User: The target is a DUF5395 family protein from Rhodospirillales.

Target sequence: MKSDIDMIISHDGEKWIARNDSIAVEGRSFPELDANLVESLRESGRYDGSRLTVFMGFDITTIPSWIHQYAPHYFNRYVHVDV

Starting nanobody, numbered sequentially: QVQLVESGGGLVQPGGSLRLSCAASGSSGNVLFRGWYRQAPGKQRELVAHIFIFGGTKYADSVKGRFTISRDNAKNTVYLQMNSLKPEDTAVYYCNELRIEDESPNGEYVRLKTSWGQGTQVTVSS

The predicted pose of the binder on its target:
Amino acid sequence: MKSDIDMIISHDGEKWIARNDSIAVEGRSFPELDANLVESLRESGRYDGSRLTVFMGFDITTIPSWIHQYAPHYFNRYVHVDV
Amino acid sequence: QVQLVESGGGLVQPGGSLRLSCAASGSSGNVLFRGWYRQAPGKQRELVAHIFIFGGTKYADSVKGRFTISRDNAKNTVYLQMNSLKPEDTAVYYCNELRIEDESPNGEYVRLKTSWGQGTQVTVSS
């Protein structure tokens, strides 16, 4: 699946963080993160009325190496948004 | 099909108060938030406030301390209490709903959908 926007997702122990060169959003849960993403896209003015696919790829370098074999696939996400 | 109907707008003097209501009809599935945006003539639409289905709120800096968003789940209605109104609050206020239309169990895939109301005019003028 091709994405319109690519982001890196991580977790700092309190919240999820998704970011790229243009956008940074946070949320205590995926629903909150996704809601804040939609708001950020609307505020930019670049995507008004668009349907977009956002890919959030997990930054594997931010988690302990012992967990990599168990966890990394659980954090990659495709978020389809109707801005 | 979800329909959002705003009410409570009007003309008020600076320093006054208004309470906006947004009633939702139809099945909307998994709502993430309902909220309010506003748009003044010649300006971009901006967020005013949103409220998550189970709590949590967010406000624009320009309205913090003056506006309060709340909900009544039994009436499927969201309210915006606007106090200490200023001329700069003059705008059309739009109710907005963001919901999950489809999702995987673990969050790897989610489809979000937006619904908008028709708007209610708020005018703050002496």

All structures and effects discussed here come from computer predictions, not measurements.

Could E108L+V110L give the binder a tighter hold on the target?

Model: No, a far looser hold is predicted. In the parent sequence, both CDR3 residues pair backbones with the target's strand at Tyr78 and His80, and Val110 packs against target Val79. The mutant has no reliable pose, so neither leucine can be singled out.

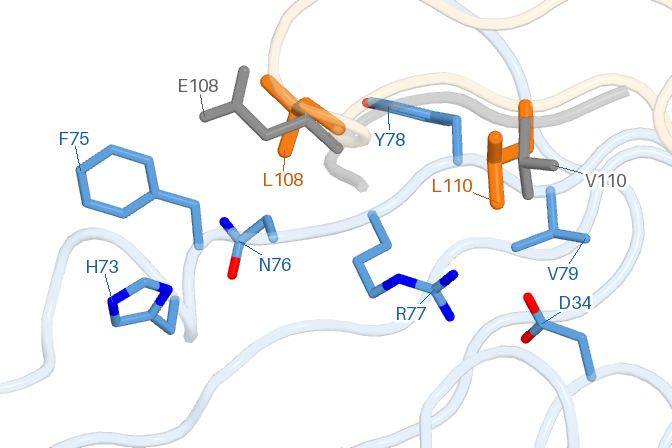
E108L+V110L near target Tyr78 and Val79, with old side chains gray, new ones orange and target residues blue. Here and below, any dashes link polar atoms that lie close in one sampled model; some don't hold up in repeat predictions, and the text doesn't count them.

User: Is K58R+R111T predicted to bind less well than the parent sequence?

Model: No, better binding is predicted, and this becomes the parent sequence. In CDR2, Lys58 forms a salt bridge with target Glu39, while arginine's broader charged group reaches Glu43 too. That may explain the gain, though Thr111, which keeps the packing on target His80, could contribute.

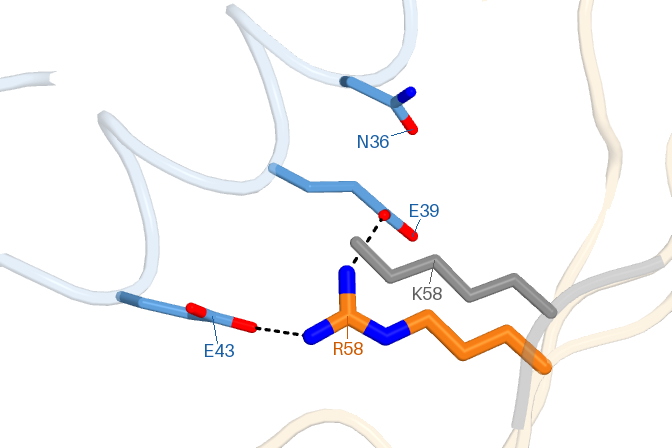
K58R near target Glu39 and Glu43.

User: True or false: F52L+E101D+E108N would favor binding.

Model: False; it is predicted to disfavor binding. Phe52 rests on target Ala35, which the smaller leucine only grazes, a plausible cause. Position 101 has no stable contact either way, and Asn108 keeps the backbone pairing.

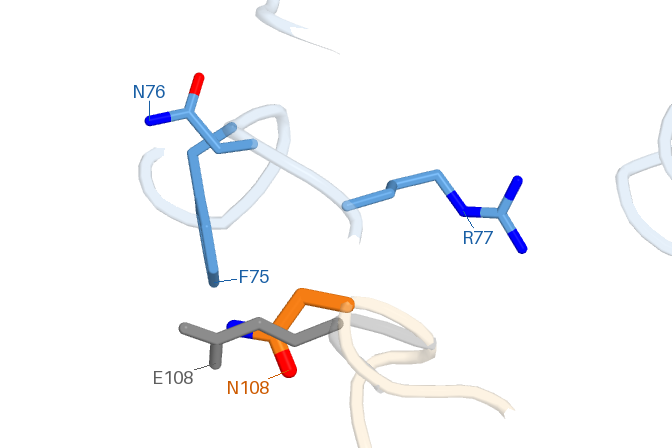
E108N near target Phe75 and Arg77.

User: Would ordering L32I+F33L+F54N give me a better binder?

Model: Yes, a better predicted binder, and the new parent sequence. In CDR1, Ile32 stays against target Pro31, but both it and Leu33 ease off Ala35; position 54 stays unengaged. The framework gains contacts with target Glu39 and Arg42 as binder His50 loses its own, suggesting that the nanobody settles differently.

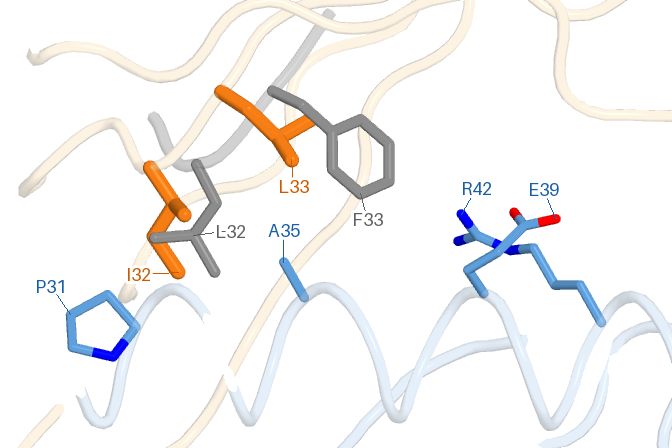
L32I+F33L near target Pro31 and Ala35.

User: Could I32F+L112G tighten the hold?

Model: No, the computed hold is much looser, with no dependable pose. Binder Leu112 packs against target Asp34, Val79 and Val81. Glycine removes that side chain and probably makes the strand floppier, though the bulkier Phe32 may also hurt.

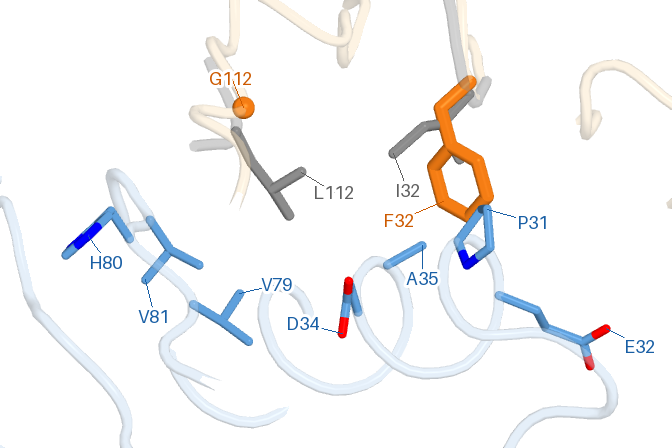
I32F+L112G overlaid on the parent's pose, near target Pro31, Val79 and Val81.

User: Is R58L+T114H expected to bind less well?

Model: Yes, far weaker binding is expected. In the parent sequence, Arg58 now hydrogen-bonds to target Asn36, and Thr114 to target Arg42 and Asp82. Leucine cannot replace the first bond and histidine may be too large for the others, but no clear pose emerges to tell.

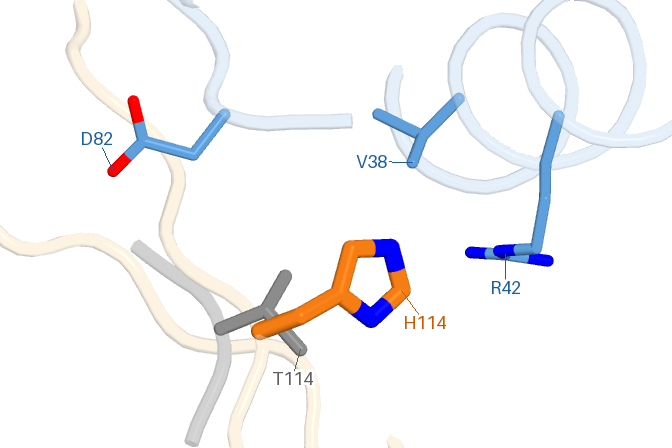
T114H near target Arg42 and Asp82.

User: True or false: I32L+N96L+Y109F would favor binding.

Model: False; the model says it disfavors binding. Phe109 gains packing on target Met1 and Tyr78, while positions 32 and 96 keep similar contacts. However, two framework hydrogen bonds to target Arg42 disappear, as does Val110's packing on target Val79, perhaps outweighing that gain.

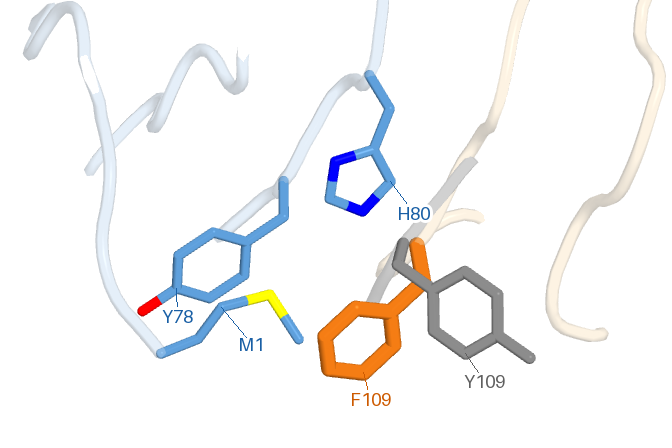
Y109F near target Met1 and Tyr78.

User: Would R58I+L98Y+Y109L be a better binder to order?

Model: No, a much worse one is predicted, without a settled pose. Isoleucine cannot make Arg58's hydrogen bond, and tyrosine may crowd the target helix at Ala35, where Leu98 sits. Tyr109 has only glancing contacts to lose.

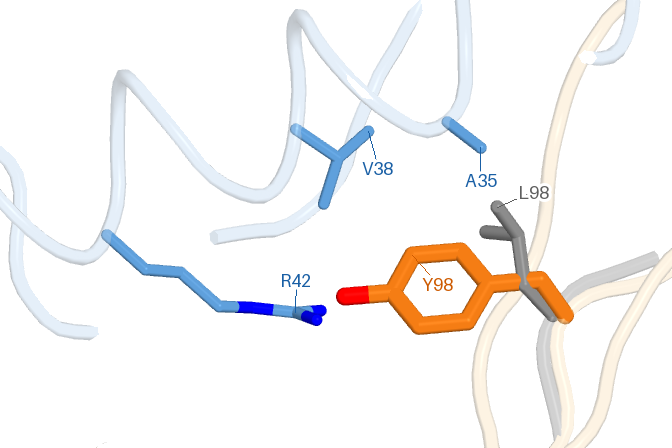
L98Y overlaid on the parent's pose, near target Ala35 and Val38.

User: Could R58Y+L98T+L112K strengthen the hold?

Model: No, the modelled hold is far looser, and the pose is uncertain. Besides losing Arg58, the binder trades two packing leucines for polar residues, which probably suit target Ala35, Val79 and Val81 poorly.

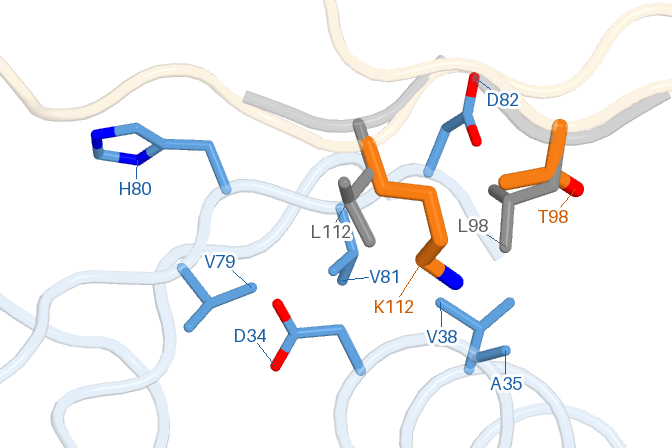
L98T+L112K overlaid on the parent's pose, near target Ala35, Val79 and Val81.

User: Is weaker binding predicted for R58K+L98G?

Model: Yes, much weaker binding is predicted. Lys58 exchanges the bond to target Asn36 for a salt bridge with Glu39. Gly98 gives up target Ala35, and Leu112 comes off target Val79. Since the starting design docks with Lys58, the glycine is the likelier cause.

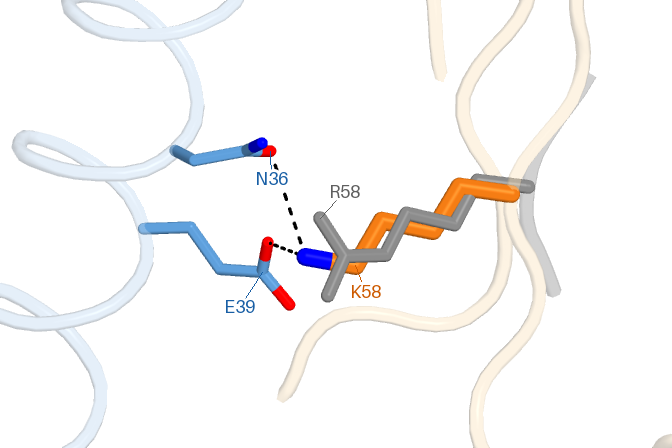
R58K near target Asn36 and Glu39.

User: True or false: I32F+T111L would favor binding.

Model: False; it is predicted to disfavor binding strongly, leaving no trustworthy pose. Ile32 lies against target Pro31 and Thr111 against target His80. Both mutants with Phe32 fare badly, hinting that a ring is too bulky there, though neither isolates it.

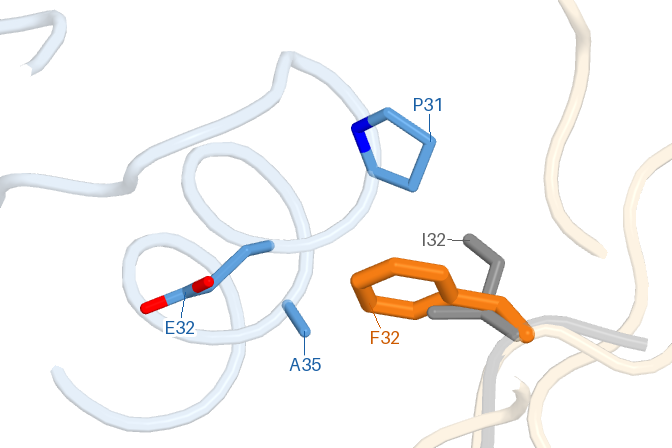
I32F overlaid on the parent's pose, near target Pro31.

User: Would ordering V110L+T114D get me a better binder?

Model: No, a far worse one by prediction, with an unresolved pose. Aspartate brings a negative charge where Thr114 bonds to target Asp82, so repulsion is plausible. Leucine may also alter the fit against target Val79.

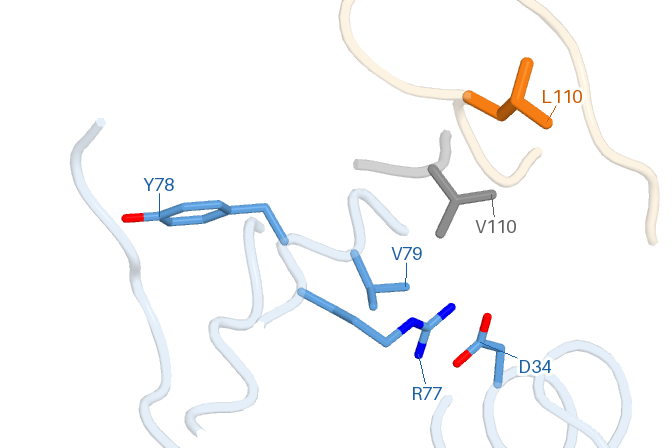
V110L overlaid on the parent's pose, near target Tyr78 and Val79.

User: Could F52S+G107T+Y109W make the hold tighter?

Model: No, a much looser hold is computed. Thr107 gains packing on target Phe30, and Trp109 on target Tyr78. But Ser52 abandons Phe52's contacts with target Glu32 and Ala35, and Arg58's hydrogen bond goes too. The added CDR3 packing apparently cannot compensate.

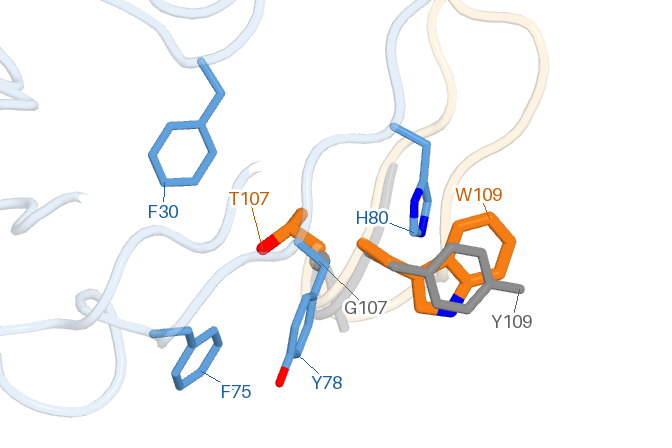
G107T+Y109W near target Phe30 and Tyr78.

User: Would V110G+T114E be expected to bind less well?

Model: Yes, far weaker binding is expected, and no convincing pose forms. Glycine strips away the side chain covering target Val79, while glutamate again puts an acid near target Asp82. Either could unsettle the strand pairing.

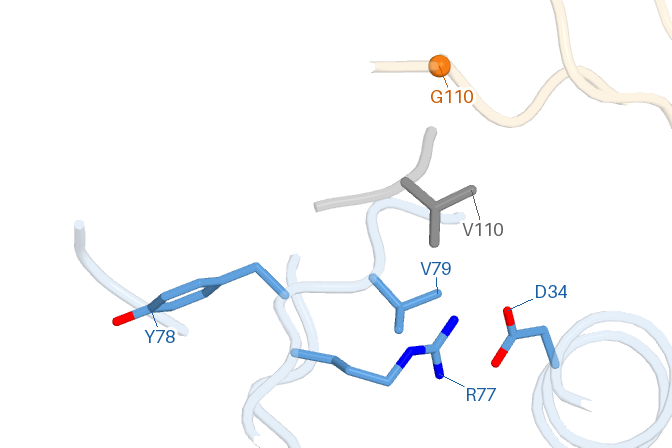
V110G overlaid on the parent's pose, near target Tyr78 and Val79.

User: True or false: V110I+T111Q+L112Y would favor binding.

Model: False; predicted binding is about the same, so the parent sequence stays. Ile110 preserves valine's contacts, and Gln111 packs on target Arg51 as well as His80. Tyr112 retains leucine's packing and adds a hydrogen bond to target Asp34. The extra contacts bring no evident benefit.

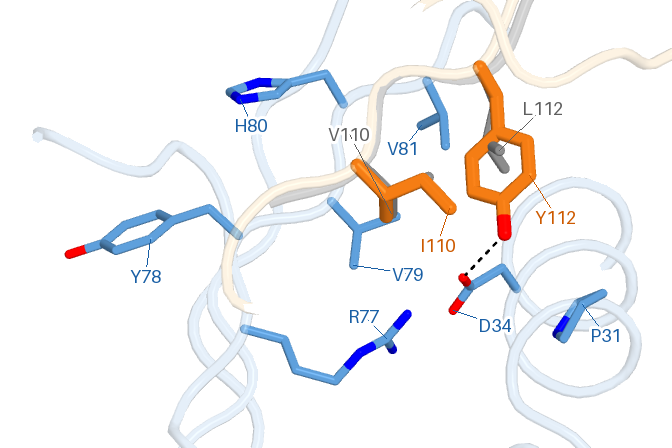
V110I+L112Y near target Asp34, Val79 and Val81.

User: Would S28I+I32L+V110L be a better binder to order?

Model: No, it is predicted to be much worse. Position 28 stays unengaged and the other two keep their contacts, so the local picture explains little, although framework bonds to target Arg42 are lost. Every Leu110 mutant fares badly while Ile110 is tolerated, suggesting that this strand prefers a beta-branched side chain.

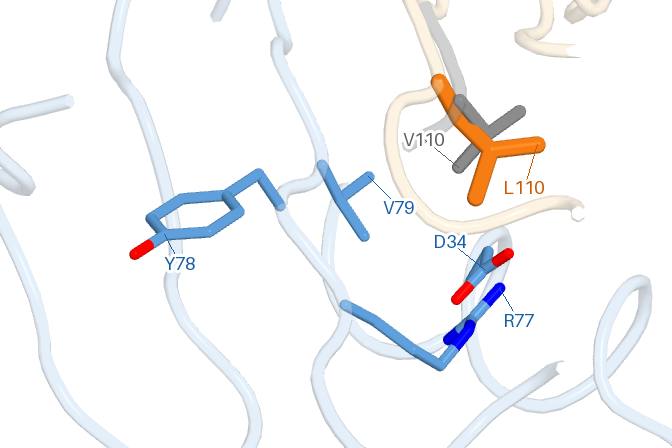
V110L near target Tyr78 and Val79.

User: Could F52S+V110F give a tighter hold?

Model: No, the predicted hold is far looser, with no credible pose. Serine removes the ring lying on the target helix, and phenylalanine may be too large beside target Val79.

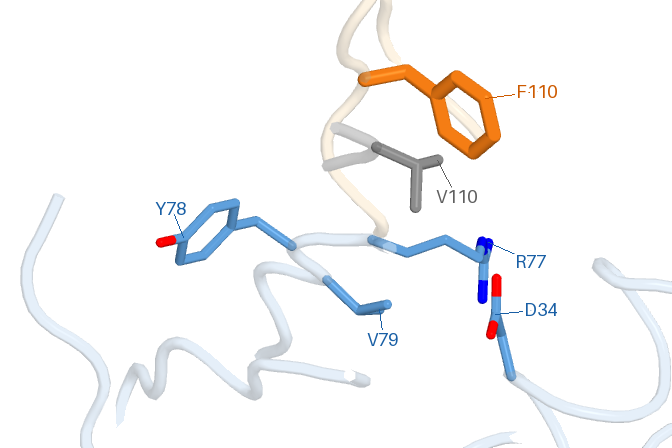
V110F overlaid on the parent's pose, near target Tyr78 and Val79.

User: Is H50R+E108N predicted to bind less well?

Model: No, better binding is predicted, making this the parent sequence. In CDR2, His50 has no stable contact, whereas the longer, positive Arg50 hydrogen-bonds to target Asn36 and forms a salt bridge with Glu39. Binder Arg58 also engages target Glu39, and binder Asn54 bonds to target Glu32. Asn108 keeps the same backbone pairing, so arginine is the likelier contributor.

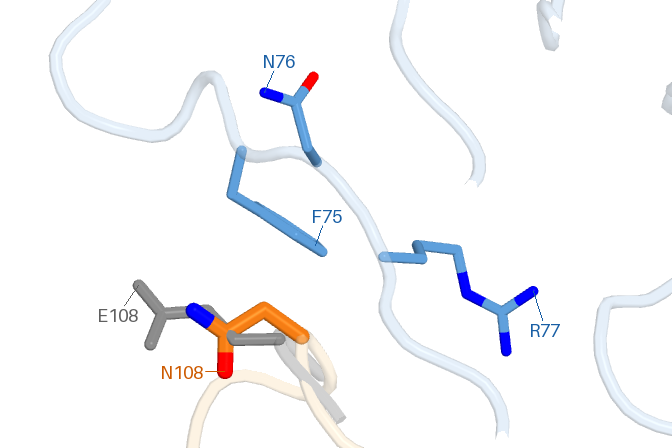
E108N near target Phe75 and Arg77.

User: True or false: L33S+N108W+L112R would favor binding.

Model: False; it is predicted to disfavor binding greatly, with no firm pose. Leu33 only brushes the target and Asn108 bonds through its backbone. Arg112, like lysine earlier, puts a charge against target Val79 and Val81, a plausible but unproven cause.

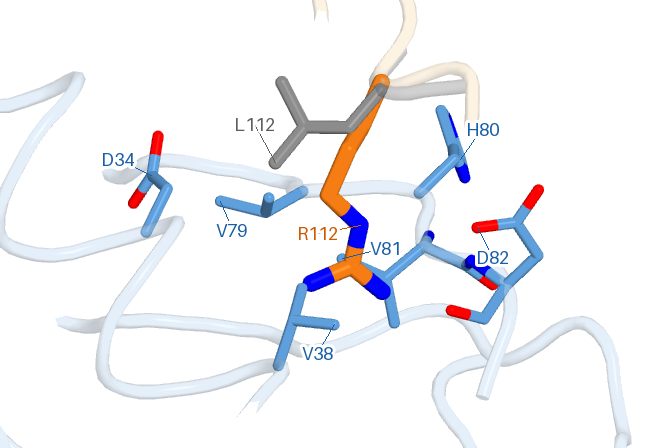
L112R overlaid on the parent's pose, near target Val79 and Val81.

User: Which design is best overall, and what does this target want?

Model: The best carries L32I+F33L+H50R+F54N+K58R+E108N+R111T and is predicted to bind far better than the start, with a confidently modelled interface.

Its sequence is: QVQLVESGGGLVQPGGSLRLSCAASGSSGNVILRGWYRQAPGKQRELVARIFINGGTRYADSVKGRFTISRDNAKNTVYLQMNSLKPEDTAVYYCNELRIEDESPNGNYVTLKTSWGQGTQVTVSS

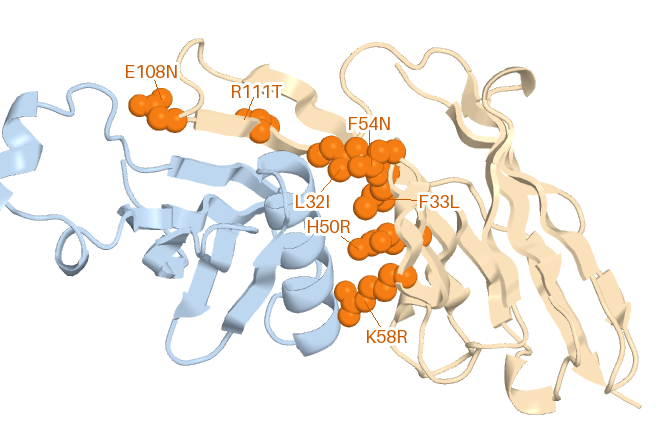
The final complex, with the target pale blue, the binder pale orange and mutated side chains as orange spheres.

The predictions favor a CDR3 strand that pairs with target Tyr78 and His80. It suits valine or isoleucine at binder position 110, leucine or tyrosine at 112 against target Val79 and Val81, and threonine at 114 to bond with target Arg42 and Asp82.

Along the target helix, they favor binder Ile32 on Pro31, binder Phe52 and Leu98 over Ala35, and arginines at binder positions 50 and 58 facing Glu39. Framework Tyr37 and Trp116 pack against target Arg42.

Every mutant changes several residues, so the cautions are inferences. The predictions argue against shrinking Phe52, replacing Leu98, losing the positive charge at 58, or placing phenylalanine at 32. In the CDR3 strand, they disfavor leucine, glycine or phenylalanine at 110, glycine or a positive charge at 112, and histidine or an acid at 114.